Reading a nanobody's grip on the helical face of a STAS domain

The surface in question is a mostly greasy patch on the STAS domain-containing protein from Paraconexibacter antarcticus, formed by helices and the loops beside them, with a few charged residues around it. STAS domains are best known from bacterial regulatory proteins that control sigma factors. The binder is a nanobody, a single antibody domain that reaches its target through three loops, CDR1, CDR2 and CDR3. Every structure and every binding outcome described here is computed; none has been measured.

Target sequence: MRPGEFRTDLEKFDARTHVLRCFGELDITSMLMCRQAVMQVTAPCLVLDLRELSFLDSSGIAVLLIAQRRHRGGRLATCVSPGGRVARILALAGLEPALGVSPSIAGALAALSPADGTPHPADLDLPPA
Starting nanobody sequence: EVQLVESGGGLVQAGGSLRLSCAASGSSSRFLNSRWYRQAPGKQRELVASIIINGIKNYVDSVKGRFTISRDNAENTLYLQMNSLKPEDTAVYYCWDFVARDPFRYYWGQGTQVTVSS

Residues are counted straight along each chain, without antibody numbering gaps. In the starting model, CDR1 supplies L32, which sits against target I61 and A93, and N33, whose side chain hydrogen-bonds to the backbone of target L92 and also rests on A93. CDR2 sets I52 against target G94. CDR3 does the most: W96 contacts L92, F98 covers L92 and A93, D102 leans on F55, and F104 lies across R85, R88 and I89. This design is the first template; each mutant is compared with the best design so far.

The first mutant carries two replacements, I52L in CDR2 and D102L in CDR3. In the template, I52 contacts target G94 and D102 contacts target F55. The pair is predicted to impair binding by a large margin, so the template stays as it is. The model no longer settles on a trustworthy placement, leaving no new contacts to read. Leucine is as greasy as isoleucine but shaped differently, so a tight fit beside G94 may matter; with two changes made together, though, neither can be blamed alone.

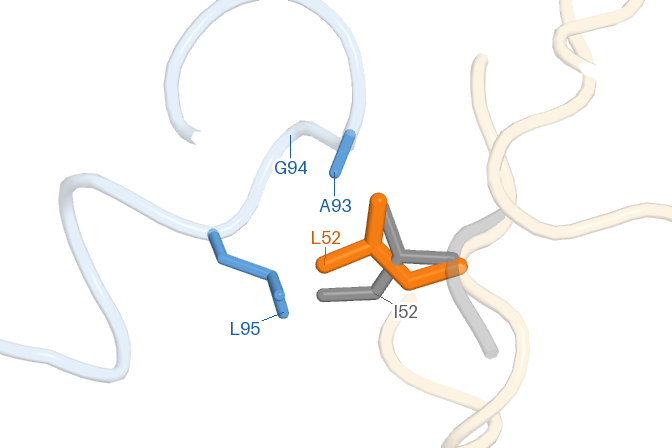
I52L at target residues A93, G94 and L95, with the old side chain in gray, the new one in orange and the target in blue; the mutant is laid onto the earlier design's pose. Each close-up shows one of several predicted models, with close polar atoms joined by dashes; the description keeps to bonds found in a majority of the models.

The next mutant is A100F, in CDR3. The template's alanine only grazes target S58 and I89. The replacement is predicted to improve binding, and it becomes part of the template. F100 now lies against S58 and I61, the whole pose shifts, and F104 picks up contacts with D57 and I61. A large aromatic ring probably covers greasy surface that a single methyl group cannot reach.

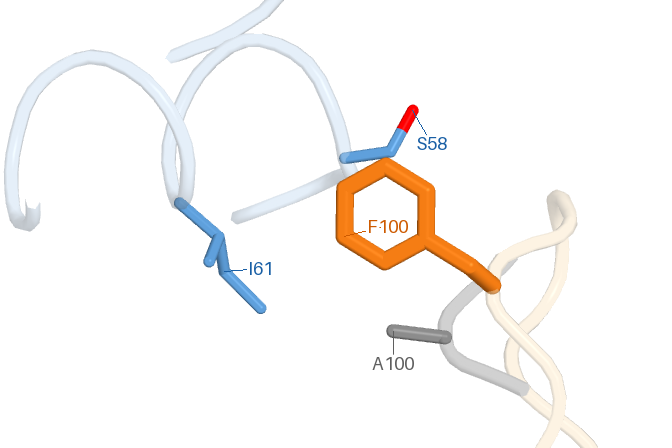
A100F beside target residues S58 and I61, with the old binder laid onto the new pose.

Two replacements follow together, R30I in CDR1 and Y106E in CDR3. R30 rests on target P128 and A129, near the end of the target chain, while Y106 sits on L92. This mutant is predicted to bind better and becomes the new template. I30 now touches S58 and A129, and E106 keeps its contact with L92 while forming a salt bridge with R88. F98 also reaches I89 and F100 reaches D57, although W96 loses L92. Opposite charges at E106 and R88 offer a plausible reason, but the two replacements are not tested apart.

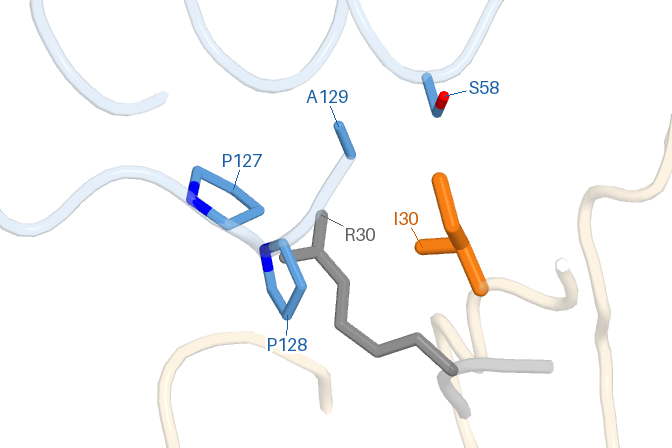
R30I near target residues S58, P127, P128 and A129.

N33S, in CDR1, changes the residue whose side chain hydrogen-bonds to the backbone of target L92 and rests on A93. The modelled interaction stays about as strong as before, and the template is kept. S33 retains both contacts, R35 adds a hydrogen bond to the same backbone, and W96 touches L92 again. Serine is smaller than asparagine but still polar, which may be why it can stand in here.

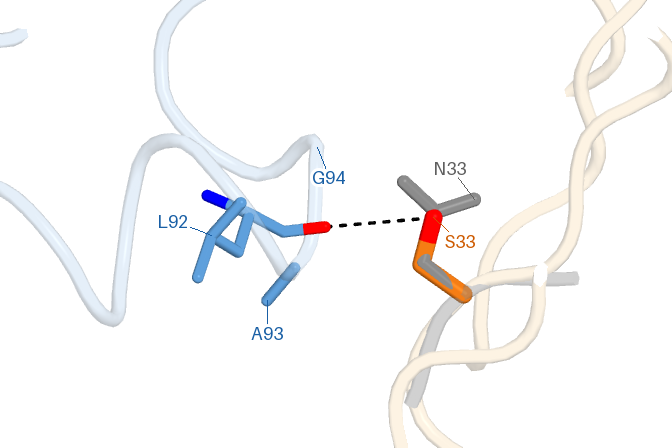
N33S at target residues L92, A93 and G94.

I52N returns to the CDR2 position that contacts target G94, this time as a lone replacement. It is computed to be strongly unfavorable, and the template does not change. Once more the model finds no placement it can stand behind. Asparagine is close to isoleucine in size but polar, so the likely cost is the loss of a greasy side chain at this spot.

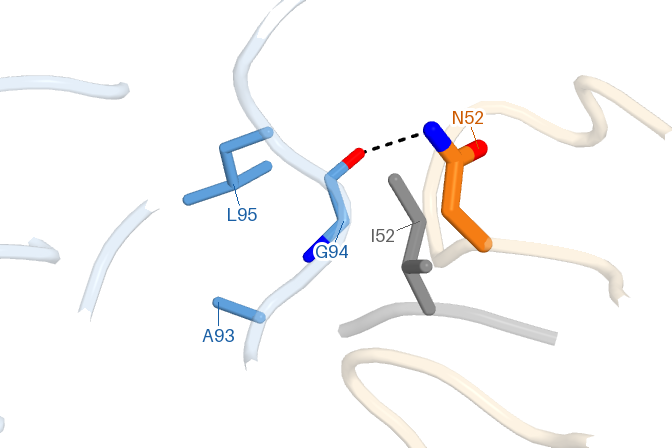
I52N at target residues A93, G94 and L95.

R101S lies in CDR3, at a position where the template's arginine has no lasting contact with the target. The replacement is computed to be favorable and is carried forward. S101 does not touch the target steadily either, and I30 even gives up its contact with S58. The contacts therefore do not explain the gain.

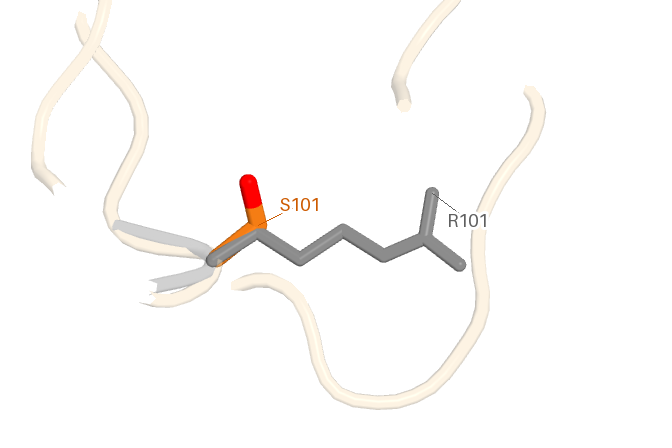
R101S, with no target residue close enough to be drawn.

Another pair comes next: F31I in CDR1 and P103G in CDR3. Neither F31 nor P103 holds on to the target in the template. Together they are predicted to improve binding, and both enter the template. I31 and G103 make no steady contact of their own, so the interface gives no reason for the result and no way to divide the credit.

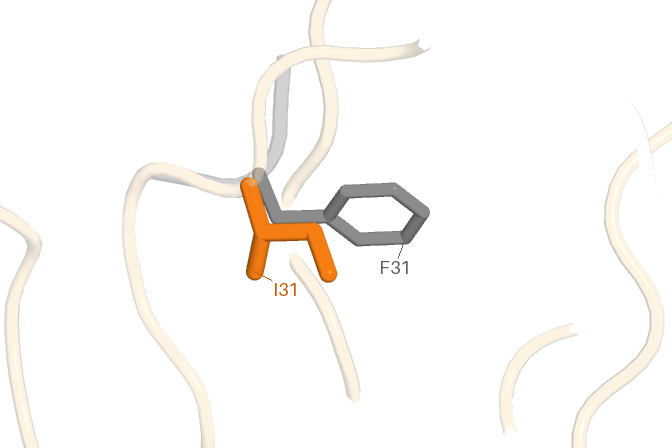
F31I, with no target residue close enough to be drawn.

N33S is now made again, on a template that has since gained R101S, F31I and P103G. N33 still hydrogen-bonds to the backbone of target L92 and rests on A93. This time the mutant is predicted to bind worse, and asparagine stays. S33 keeps the same two contacts, and R35 again adds a hydrogen bond to the backbone of L92, so the contact picture does not account for the loss. The value of a replacement can depend on the design around it.

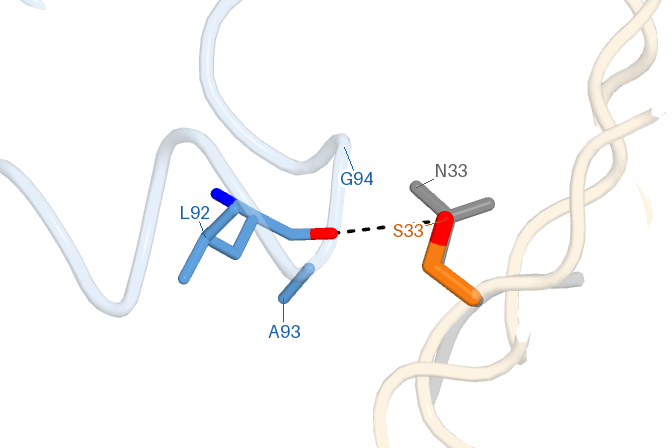
N33S at target residues L92, A93 and G94, in the later template.

I56V trims a CDR2 side chain that has no steady contact with the target. The mutant is predicted to bind about as well as the template, which is left alone. V56 makes no steady contact either, and the salt bridge between E106 and target R88 disappears from the model. With the outcome nearly level, that salt bridge may contribute little to the prediction.

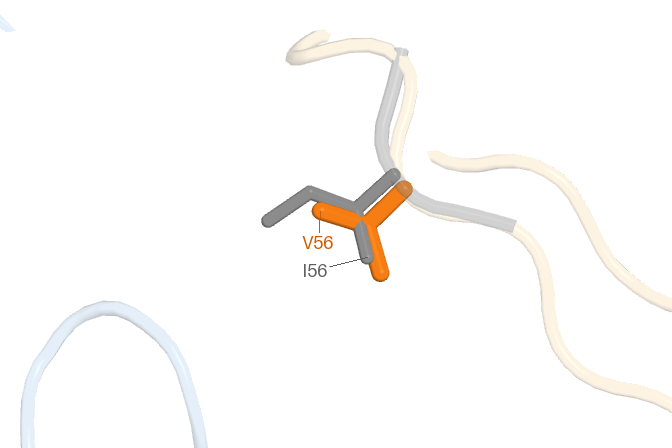
I56V, with no target residue close enough to be drawn.

F98V changes a central CDR3 residue, whose ring covers target I89, L92 and A93. The modelled interaction gets much weaker, and the template keeps F98. V98 reaches only L92, while W96 and E106 both lose their contacts with that same residue. Valine is greasy but small, probably too small to fill the space the ring occupied.

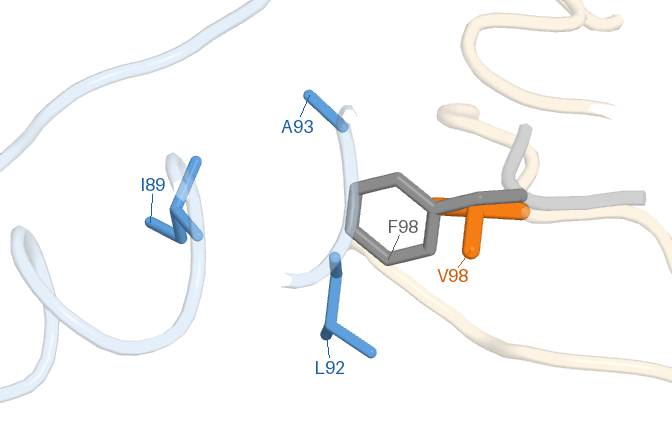
F98V at target residues I89, L92 and A93.

F98G takes the same position, with the same three target contacts, down to no side chain at all. It too is predicted to impair binding severely, and the template stands. The model gives no dependable placement for this mutant. Glycine offers nothing to cover the greasy patch, in line with the inference that bulk is needed here.

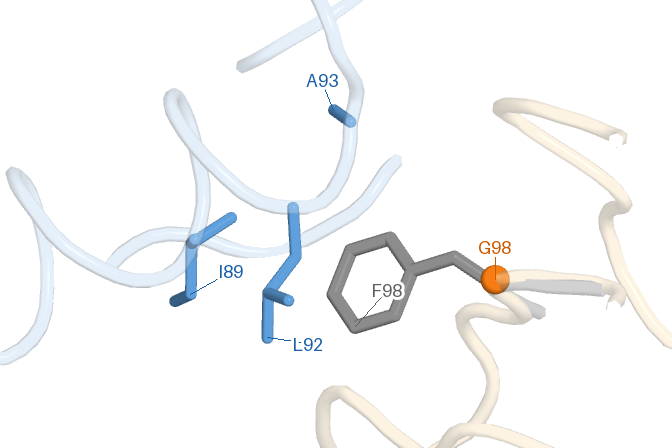
F98G at target residues I89, L92 and A93, laid onto the earlier design's pose.

F100V replaces the phenylalanine introduced earlier in CDR3, which now sits against target D57 and S58. The mutant is predicted to bind worse, and F100 remains. V100 still touches S58 but loses D57; elsewhere F104 gains L56 and L32 loses I61. The smaller side chain probably covers less of the target, which agrees with the gain seen when alanine gave way to phenylalanine.

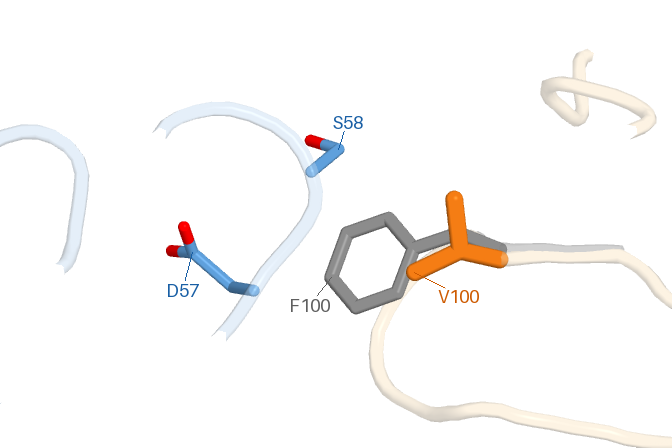
F100V beside target residues D57 and S58.

F104M swaps one large greasy side chain for another that lacks a ring. F104, in CDR3, contacts target D57, I61 and I89. The replacement is computed to be highly unfavorable, so the template is unchanged. M104 holds on to D57 and I89 but lets go of I61. Greasiness alone does not seem to be enough, and the flat aromatic ring may be what matters.

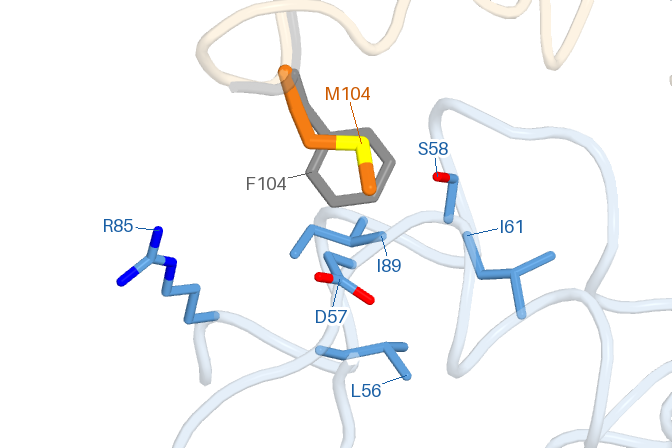
F104M among target residues L56, D57, S58, I61, R85 and I89.

N54I is a CDR2 replacement at a position where asparagine only brushes target A98. The modelled interaction gets stronger, and isoleucine joins the template. I54 now rests on L65. One greasy side chain against another is a natural match, and probably a better one than polar asparagine could offer.

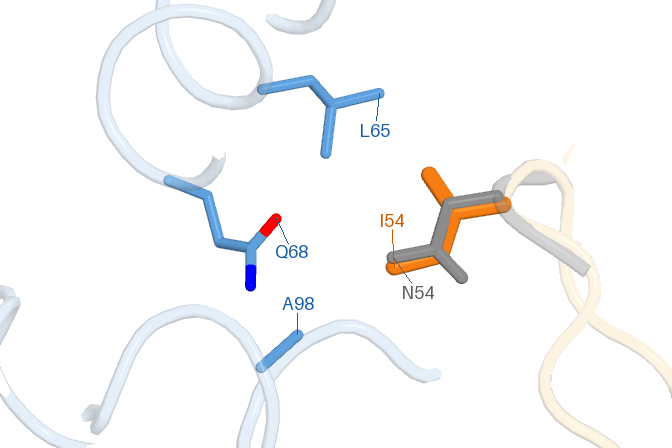
N54I near target residues L65, Q68 and A98.

R35I in CDR1 and F104R in CDR3 are made together. R35 lightly touches target A91 and L92, while F104 spans D57, I61 and I89. The mutant is predicted to bind far worse, and the template stays. No reliable placement emerges from the model. A charged arginine is a poor substitute for a ring against I61 and I89, though the change at R35 may share the blame.

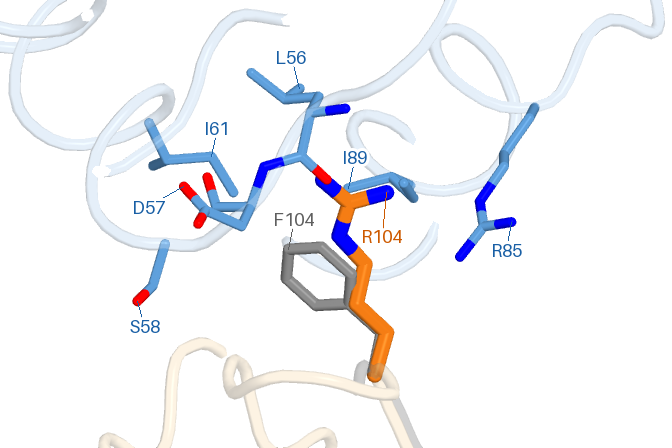
F104R among target residues L56, D57, S58, I61, R85 and I89, laid onto the earlier design's pose.

The overall best is thus the template that took in N54I. It differs from the starting design by R30I, F31I, N54I, A100F, R101S, P103G and Y106E, and it is predicted to bind far better than that design.

Final nanobody sequence: EVQLVESGGGLVQAGGSLRLSCAASGSSSIILNSRWYRQAPGKQRELVASIIIIGIKNYVDSVKGRFTISRDNAENTLYLQMNSLKPEDTAVYYCWDFVFSDGFREYWGQGTQVTVSS

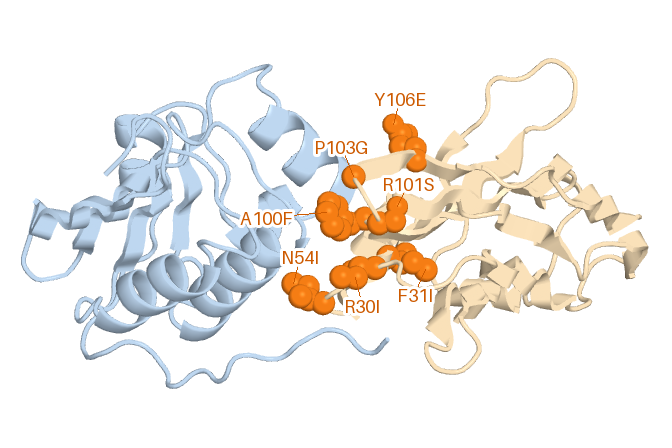
The whole final complex, with the target in pale blue, the binder in pale orange, and the side chains that differ from the start as orange spheres.

What this target wants, as far as the predictions go, is a greasy, ring-rich CDR3 supported by the other two loops. They favor phenylalanine at 98, over I89, L92 and A93, where both valine and glycine are costly. They favor phenylalanine at 100, beside D57 and S58, over alanine or valine. At 104, against D57, I61 and I89, they favor phenylalanine over methionine, and probably over arginine, which was tried only alongside R35I. In CDR2, isoleucine suits 52, next to G94: asparagine is strongly disfavored there, and leucine is suspect but was tested only with D102L. Isoleucine also suits 54, where it meets L65. In CDR1, asparagine at 33 is the safer choice, since serine keeps the hydrogen bond to the backbone of L92 yet ranges from neutral to worse. Glutamate at 106 can pair with R88, but its benefit is not separated from that of R30I, and the final model shows E106 against L92 without the salt bridge. Serine at 101 is favored for reasons the contacts do not show, as is the combination of I31 and G103. Above all, the predictions advise against shrinking the rings at 98 and 100, giving up the ring at 104, or placing a polar side chain at 52.